Biochemist: The target is LexA repressor 1, and the binder is a nanobody; both are numbered sequentially along the chains shown.

Target sequence: MKLNEKIRNLRENLKLSQEELAVKVGYKDRTSIAKIEAGKIDPPRSKLIKIANALQVTPVELLGYSSEDNTKNYSRVLMRAQDELSPDDFEQIENMAKYFLDKKSKESK

Starting nanobody: EVQLVESGGGLVQPGGSLRLSCAASGYPFSLLTMGWYRQAPGKGREFVAAIDPGGITAYADSVKGRFTISRDNSKNTVYLQMNSLRAEDTAVYYCAALKTGLKISLYWGQGTQVTVSS

Backbone model:
């Protein structure tokens, strides 16, 4: 999925108008968001970060998981989850993450 | 905020197949890591399989090669195809959703019973 399509899908899933997103990211009106979503312009890097935050995702999630090492992502999830989840829920995330991490360990012999 | 509804459980003979479904609502599904866990009577909850937003999958060793997790983002649904079922697969199967981003949250369904017996 292209970046412009992902931005549109995420905005619509959150039930945000183009105007609401534009305000959240510091555009004057919806025009720049409309052009970005149509693929007519690329957002600058500073606006990409603000777009990701307004769409409730990290910049990595917005730019795509296929270009990122999933092992690194799950290690970061584990560190955050220890402080943010109940002990029981953390245990379940820890169990899941080890299978993602074990896959990399086995493949990197 | 995220709500999960499992379906597809039932009684099946050893060697048989079942397909579990879990419909999610209340958050953009394409941003969730979806998973299945199971709990047999008198035992702790056990990880079964997960699929992340990028489509990368992970499986517990006990189910690898027999179970397949998949997702359909247009239907907000994750599936678990269970083949070559064994008596030890008997459990309540729970759908789970991991919401990441700015705050991490883990959500659970109510569970669906899978019984493998002759």
């Amino acid at each position: 999925m292209k970046l412009n399509e992902k931005i549109r899908n995420l905005r619509e899933n959150l039930k945000l108008s183009q105007e609401e997103l534009a305000v959240k990211v510091g555009y004057k009106d919806r025009t720049s968001i409309a052009k970005i979503e149509a693929g007519k312009i690329d957002p600058p890097r500073s606006k990409l970060i603000k777009i990701a935050n307004a769409l409730q995702v990290t910049p990595v999630e917005l730019l795509g998981y296929s270009s990122e090492d999933n092992t690194k992502n799950y290690s970061r999830v584990l560190m955050r989850a220890q402080d943010e989840l109940s002990p029981d829920d953390f245990e379940q995330i820890e169990n899941m993450a080890k299978y993602f991490l074990d896959k990399k360990s086995k493949e990197s012999k | 905020e995220v709500q999960l509804v499992e379906s597809g459980g039932g009684l099946v003979q050893p060697g048989g197949s079942l397909r579990l479904s879990c419909a999610a609502s209340g958050y953009p599904f394409s941003l969730l890591t979806m998973g299945w866990y199971r709990q047999a009577p008198g035992k702790g909850r056990e990880f079964v399989a997960a699929i992340d937003p990028g489509g990368i999958t992970a499986y517990a060793d006990s189910v690898k090669g027999r179970f397949t997790i998949s997702r359909d983002n247009s239907k907000n649904t994750v599936y678990l195809q269970m083949n070559s079922l064994r008596a030890e697969d008997t459990a309540v199967y729970y759908c789970a959703a991991l919401k990441t981003g700015l705050k991490i949250s883990l959500y659970w369904g109510q569970g669906t019973q899978v019984t493998v017996s002759s």

The structures we discuss, and every gain or loss in binding, come from computation and not from the bench. The first round makes two replacements, T33->Y in CDR1 and A50->I in CDR2. How does the pair fare?

Structural biologist: It is predicted to bind more weakly than the starting nanobody, which therefore stays as the reference. In the reference, T33 sits against the target's M96, and A50 rests on M96 and F100. Neither new side chain can be placed reliably. Two larger side chains arriving together may be hard to fit here, but the pair doesn't show which one does the harm.

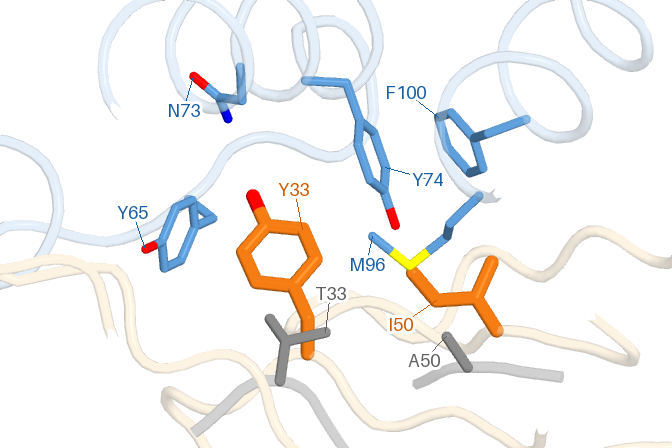
T33->Y and A50->I near the target's Y65, Y74, M96 and F100, with old side chains in gray, new ones in orange and target residues in blue. Throughout, dashed lines are the polar contacts of just the one model drawn; the text counts only contacts that most of the models share.

Biochemist: Next come P53->T and Y59->N, both in CDR2. What changes?

Structural biologist: Almost nothing: the modelled interaction is about as strong as before, and the reference is kept. P53 packs against the target's Y65, and T53 has no lasting contact. Y59 only grazes the target's Y99, and N59 does the same. Elsewhere, the binder's L102 picks up a contact with the target's N53. An edge position like 59 probably has little to lose.

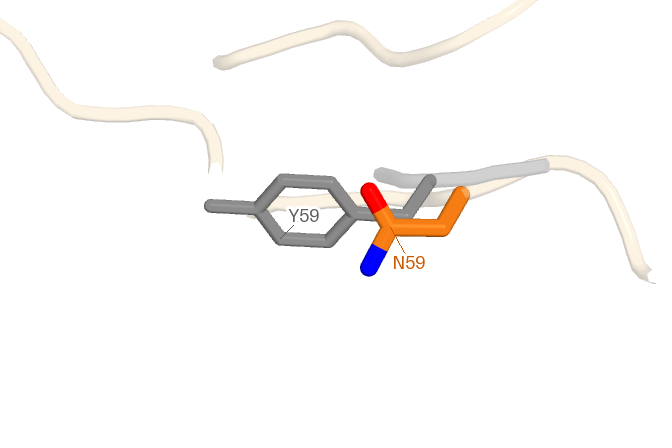
Y59->N, with no target residue close enough to be drawn.

Biochemist: The following round has a single replacement, I104->W in CDR3. Does the target accept it?

Structural biologist: The modelled interface deteriorates badly, so the reference stands. I104 nestles among the target's V77, R80, A81, E84 and L85, and its backbone hydrogen-bonds to E84. W104 has no dependable position. Tryptophan is much larger than isoleucine, and is probably too big for this site.

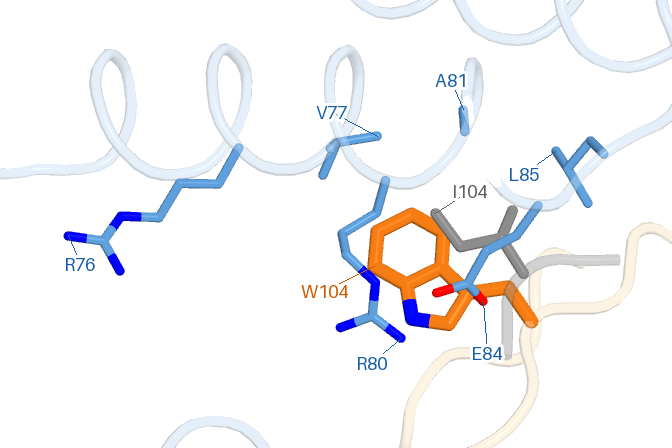
I104->W beside the target's V77, R80, A81, E84 and L85.

Biochemist: Now two CDR2 replacements, P53->L and A58->Q. Better or worse?

Structural biologist: The pair comes out behind in the prediction, and the reference doesn't change. P53 starts on the target's Y65, while A58 lies against Y99 and F100. The model is unsure where either new side chain goes. A longer, polar glutamine may suit those two aromatic rings less well than small alanine, though the round can't separate it from L53.

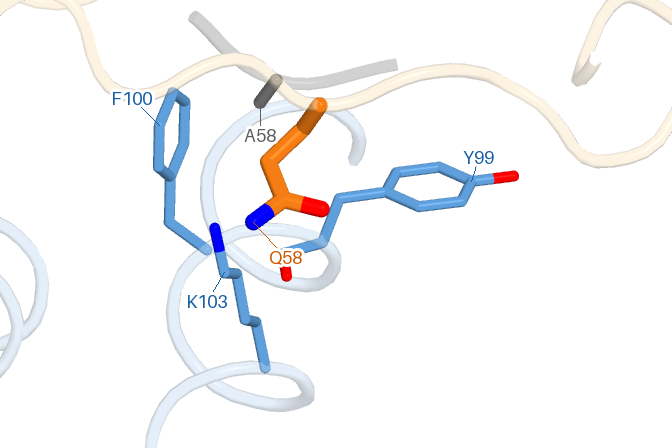
A58->Q near the target's Y99, F100 and K103.

Biochemist: The next round changes CDR3 twice, with L98->F and I104->N. What is the result?

Structural biologist: Predicted binding is far weaker, and neither replacement is carried forward. L98 packs on the target's I93, and I104 occupies the site around V77, R80, A81, E84 and L85. Neither F98 nor N104 settles convincingly. Asparagine is polar where isoleucine offered a greasy surface, which may explain part of the loss; the share due to F98 is unknown.

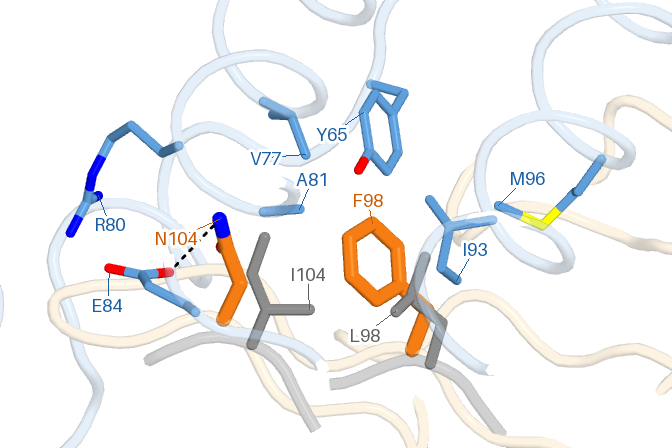
L98->F and I104->N near the target's V77, R80, A81, E84 and I93.

Biochemist: Then T100->E and L102->I, again both in CDR3. How do they do?

Structural biologist: This pair is predicted to bind more tightly, so E100 and I102 enter the reference. T100 made one hydrogen bond, to the target's E61. E100 instead forms a salt bridge with R76 and both packs on and hydrogen-bonds to Y65. I102 keeps the backbone hydrogen bond to R80 and adds contacts with G39, I41 and D42. The whole binder shifts, with L31 trading L10 for L48, and the binder's E1 ends up uncomfortably near the like-charged D42. An acid facing a basic residue is a plausible source of the gain, but the two replacements aren't tested apart.

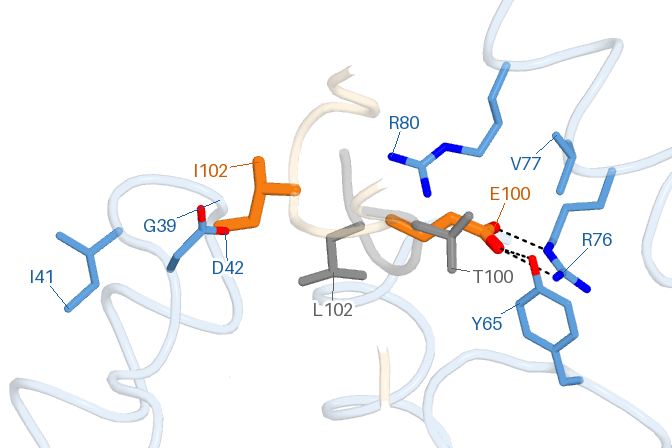
T100->E and L102->I near the target's D42, Y65, R76 and R80, with the old binder laid onto the new pose.

Biochemist: With that reference, the next round makes P28->E in CDR1 and I104->E in CDR3. What happens?

Structural biologist: The pair falls far behind in the prediction, and the reference holds. P28 packs on the target's R45 and L48, and I104 on R80, A81, E84 and L85. Neither glutamate finds a trustworthy place. At 104, a negative charge close to the target's E84 is likely to be unwelcome, although E28 could also contribute.

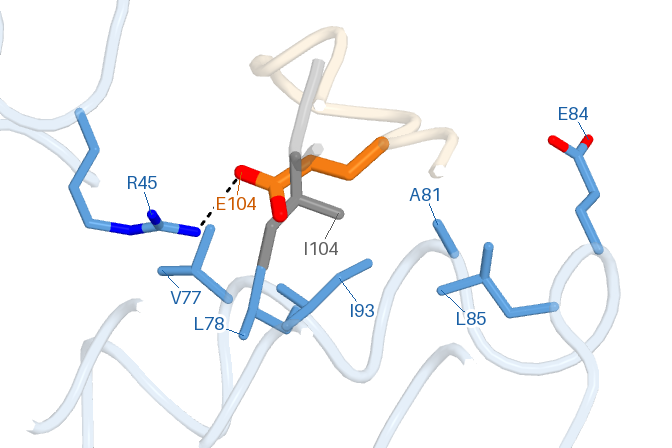
I104->E near the target's V77, A81, E84 and L85.

Biochemist: Next are Y27->H in CDR1 and I56->S in CDR2. Which way does the prediction go?

Structural biologist: The modelled interaction gets stronger, and H27 and S56 join the reference. Y27 merely brushed the target's L3, R45 and L48, whereas H27 hydrogen-bonds to E61. I56 gives up its packing on F100, since S56 only skims N70, F100 and K103. CDR1 also rearranges: P28 moves from R45 to L10, L31 leaves L48 for K6 and E61, and the E1–D42 clash of charges disappears. The polar histidine's new bond may help, but the credit can't be divided.

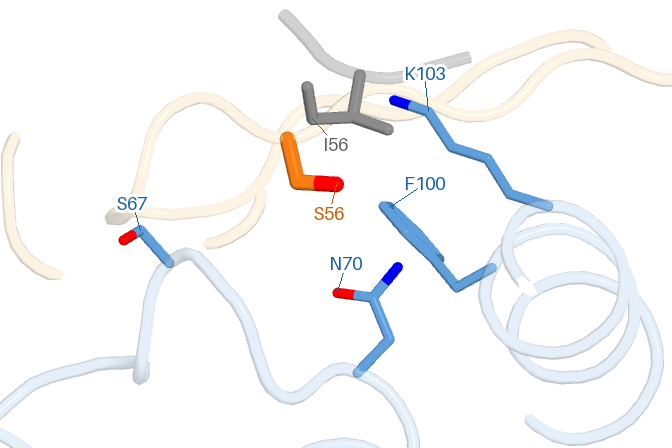
I56->S near the target's N70, F100 and K103.

Biochemist: One replacement now, P28->A in CDR1. Does it matter?

Structural biologist: It comes out ahead, and because it is alone, the predicted gain belongs to it. A28 becomes part of the reference. P28 packed on the target's L10, while A28 only skims L10 and V57. The larger change is next door. H27 drops its bond to E61, packs on L14, and gains two hydrogen bonds, one from its backbone to N13 and one from its side chain to the backbone of L55. The smaller alanine may give the histidine more freedom to settle there.

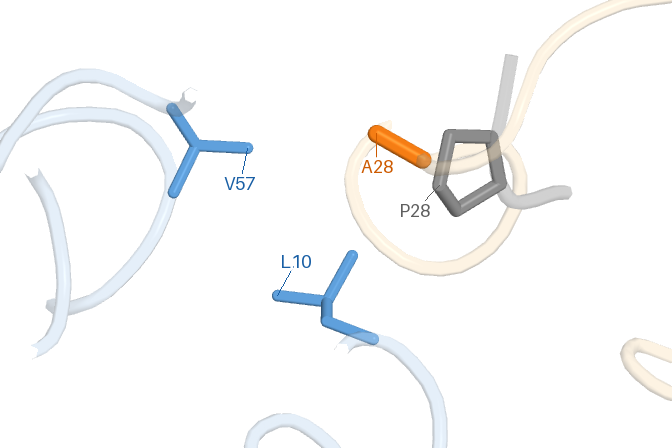
P28->A near the target's L10 and V57.

Biochemist: The next round pairs S30->L in CDR1 with I104->K in CDR3. What does it show?

Structural biologist: The modelled interface becomes much poorer, so the reference is retained. S30 touches the target's M1 and hydrogen-bonds to N9, and I104 fills its usual site by R80, A81, E84 and L85. Both new side chains are left without a clear position. Lysine probably brings an unwanted charge into a site where isoleucine packs, but L30 may share the blame.

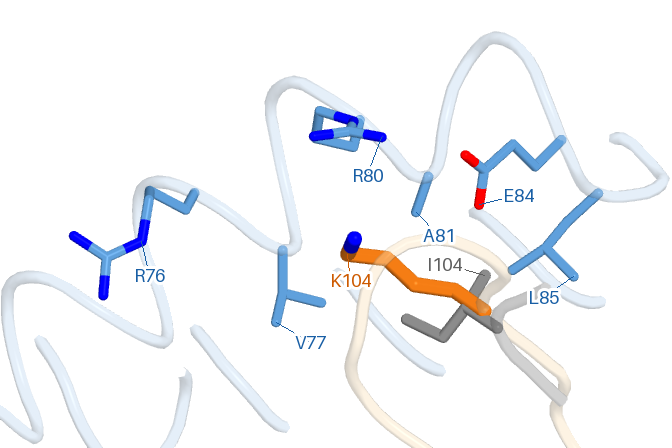
I104->K near the target's V77, R80, A81, E84 and L85.

Biochemist: Then H27->Y in CDR1 and I104->L in CDR3. Is this pair tolerated?

Structural biologist: No, it is predicted to bind far more weakly, and the reference is unchanged. L104 retains every contact of I104, including the backbone hydrogen bond to E84. Y27, however, loses the histidine's bonds to N13 and L55 and only grazes L48. The binder shifts: S30 gives up M1 and N9, L31 exchanges K6 for L48 and P59, and A28 moves onto R45. The contacts point towards position 27 as the likelier problem, though L104 isn't tested alone.

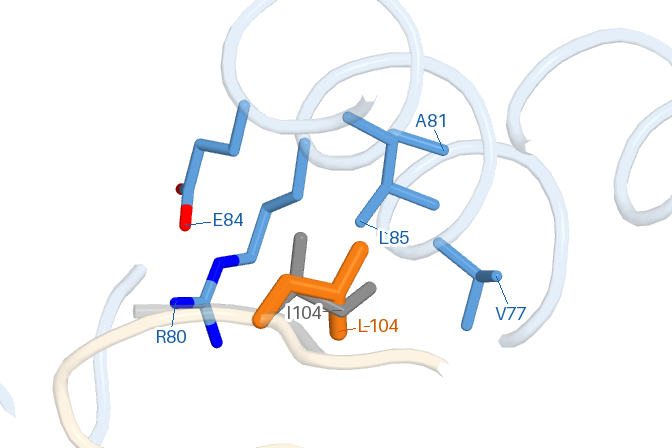
I104->L near the target's V77, R80, A81, E84 and L85, with the old binder laid onto the new pose.

Biochemist: The next two replacements are A28->L in CDR1 and Y59->K in CDR2. What is their effect?

Structural biologist: Together they send the prediction sharply downwards, and the reference stays put. K59 grazes the target's Y99 just as Y59 did. L28 packs on R45 and I49, away from L10 and V57, and the binder shifts. L31 reaches P59, V60 and L63, while H27 loses N13, L14 and L55. The bigger, greasy leucine may draw CDR1 to another patch, at the histidine's expense.

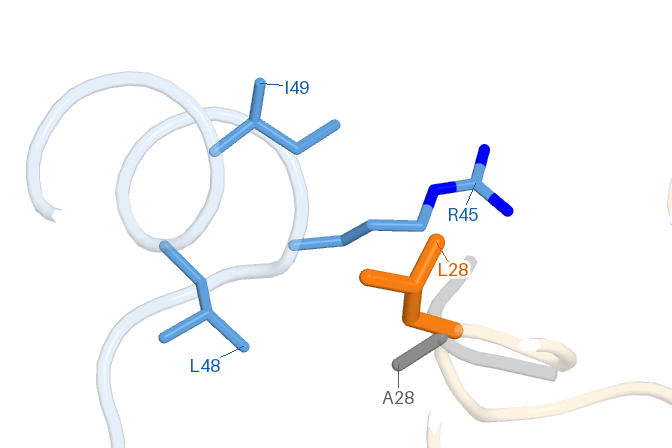
A28->L near the target's R45, L48 and I49, with the old binder laid onto the new pose.

Biochemist: Now two glycines are replaced, with G54->E in CDR2 and G101->K in CDR3. How does the binder respond?

Structural biologist: Its predicted binding drops steeply, and both glycines remain in the reference. G54 brushes the target's M1 and Y65, and the backbone of G101 hydrogen-bonds to R80. The model can't position either new side chain with confidence. Lysine would put a positive charge close to the positive R80, a likely penalty, but E54 can't be ruled out as a cause.

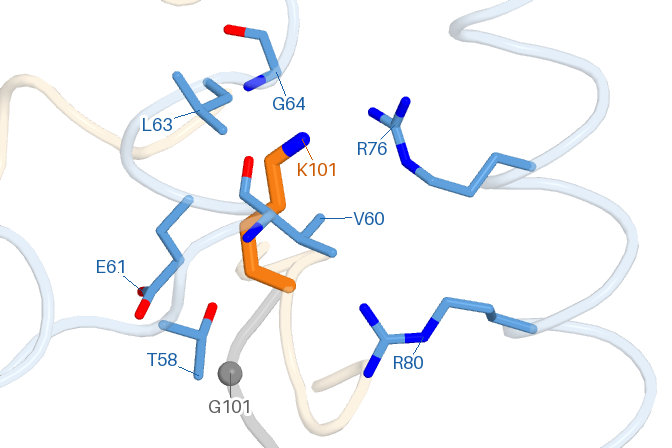
G101->K near the target's V60, E61, R76 and R80, with the variant laid onto the earlier design's pose.

Biochemist: Next, D52->P in CDR2 and I102->T in CDR3. Any benefit?

Structural biologist: The pair is predicted to bind more weakly, so D52 and I102 stay. D52 packs on the target's Y65 and F100 and hydrogen-bonds to Y74. P52 packs on Y74 and F100, but its nonpolar side chain can't replace that bond, a probable cost. T102 keeps the backbone bond to R80. T33 gains packing and a hydrogen bond at Y74, and H27 bonds to the backbone of Q56, yet contacts from L31 to V57, S56 to F100 and T57 to K103 vanish.

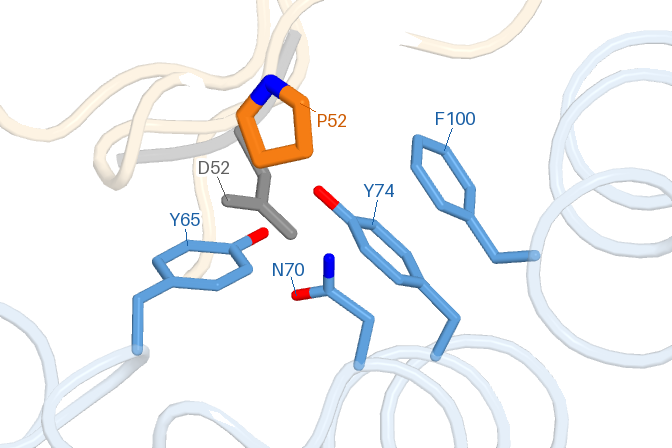
D52->P near the target's Y65, N70, Y74 and F100.

Biochemist: Two more in CDR3: L98->A and I102->L. Where does that leave us?

Structural biologist: With a much weaker modelled interaction and the same reference. L98 packs on the target's I93, which the smaller A98 barely reaches, so lost greasy contact is a reasonable suspect. L102 keeps the backbone hydrogen bond to R80. Packing also disappears between A60 and Y99, I104 and E84, and L106 and L85. The two replacements remain entangled.

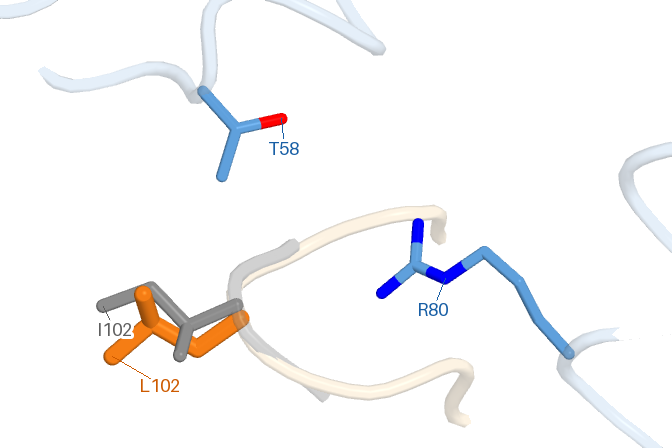
I102->L near the target's T58 and R80.

Biochemist: The next round has K99->N and I104->Q, both in CDR3. What is predicted?

Structural biologist: A large loss of binding, leaving the reference as it was. K99 just touches the target's E61, while I104 is well packed against R80, A81, E84 and L85. Neither N99 nor Q104 has a convincing position. Glutamine's polar end probably suits the isoleucine site poorly, and N99 also gives up a positive charge near E61.

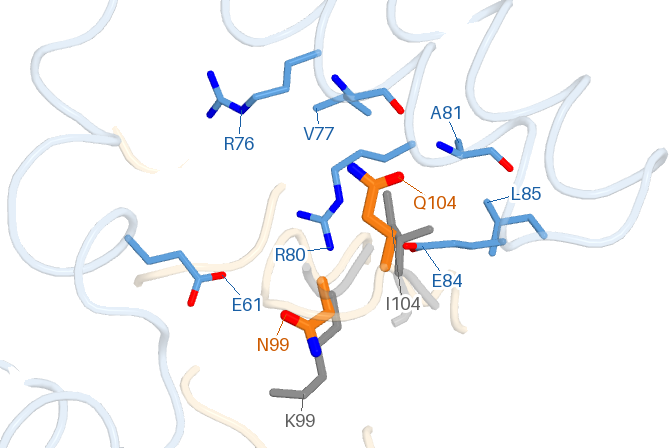
K99->N and I104->Q near the target's E61, R80, A81, E84 and L85.

Biochemist: Then E100->Q and I104->W in CDR3. How do they compare with the reference?

Structural biologist: They rank far below it, and it doesn't move. E100 forms salt bridges with the target's R76 and R80, hydrogen-bonds to Y65, packs on V60 and uses its backbone to bond T58. Neither Q100 nor W104 is placed dependably. Uncharged glutamine can't form a salt bridge, but W104 also did very badly alone in the starting design, so this round says little about Q100 itself.

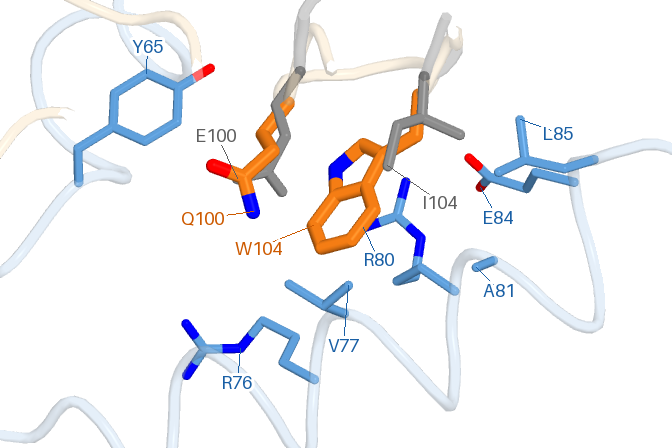
E100->Q and I104->W near the target's Y65, R76, R80, A81 and E84.

Biochemist: Now T33->I in CDR1 and G55->D in CDR2. What do they do?

Structural biologist: The modelled interface improves, and I33 and D55 go into the reference. T33 packed only on the target's M96; I33 reaches Y65 and Y74 as well. G55 merely touched M1, whereas the side chain of D55 hydrogen-bonds to M1's backbone. More greasy surface at 33 and a new polar contact at 55 both fit the gain, though their shares are unknown.

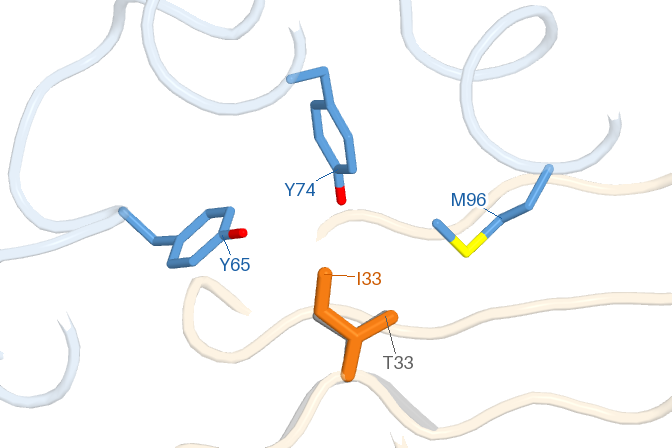
T33->I near the target's Y65, Y74 and M96.

Biochemist: And G54->D in CDR2 with E100->R in CDR3?

Structural biologist: That pair is predicted to bind far more weakly, so the reference survives. D54 does gain a side-chain hydrogen bond to the backbone of the target's M1. R100, though, packs only on Y65, losing E100's salt bridge with R76, its hydrogen bonds to Y65 and T58, and its contact with V60. Placing a positive charge near R76 is the likeliest fault. I102 gains T58, but H27 loses its bond to N13, and I33 and D52 both come away from Y65.

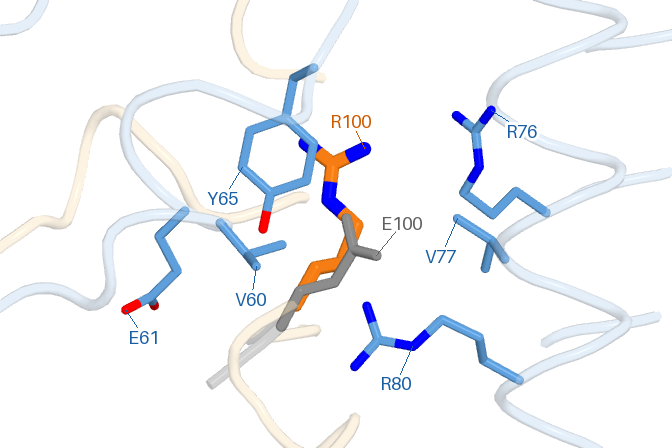
E100->R near the target's V60, E61, Y65, R76 and R80.

Biochemist: Which sequence is the overall best, then?

Structural biologist: The one carrying H27, A28, I33, D55, S56, E100 and I102. It is predicted to bind far more tightly than the starting nanobody, and its modelled interface is confident, but whether it binds in reality is unknown.

Final nanobody: EVQLVESGGGLVQPGGSLRLSCAASGHAFSLLIMGWYRQAPGKGREFVAAIDPGDSTAYADSVKGRFTISRDNSKNTVYLQMNSLRAEDTAVYYCAALKEGIKISLYWGQGTQVTVSS

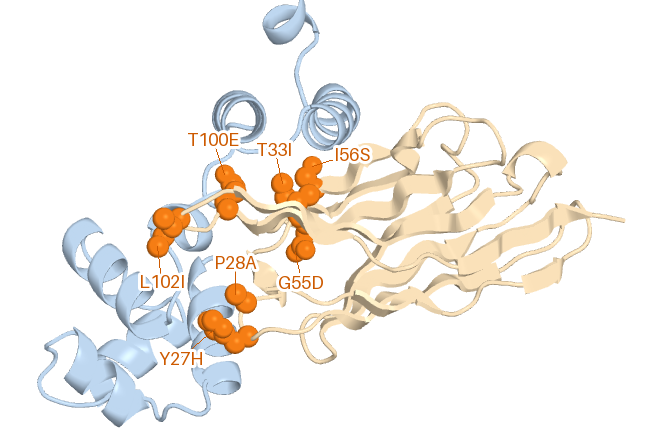
The whole final complex, with the target in pale blue, the binder in pale orange and the side chains that differ from the start as orange spheres.

Biochemist: So what does this target want from a binder?

Structural biologist: The predictions favor a greasy, medium-sized side chain at 104, against the target's V77, R80, A81, E84 and L85. Tryptophan fails there alone, and every pair with a polar or charged residue at 104 does very badly. Leucine keeps the contacts, but its own effect is unresolved. Leucine at 98, against I93, looks worth keeping, since both pairs that change it lose heavily.

At 100, the predictions favor an acid facing R76 and Y65, and a positive charge there is best avoided. Glycine at 101 keeps a backbone bond to R80, and lysine looks risky so close to that arginine. At 102, isoleucine belongs to the best design, but its separate value is untested.

In CDR1, histidine at 27 appears to anchor the loop around N13, L14 and L55. Small alanine at 28 beats proline in a clean comparison, while leucine there accompanies a shifted loop and a large loss. Isoleucine at 33 suits Y65, Y74 and M96; tyrosine appears only in a losing pair.

In CDR2, keep small alanines at 50 and 58 beside M96, Y99 and F100, and the aspartate at 52 that bonds to Y74. Aspartate at 55 can reach M1's backbone, and serine at 56 is acceptable despite its lighter contact. Acids at 54 occur only in losing pairs, so glycine is the safer choice. Position 59 touches the target too lightly to promise much.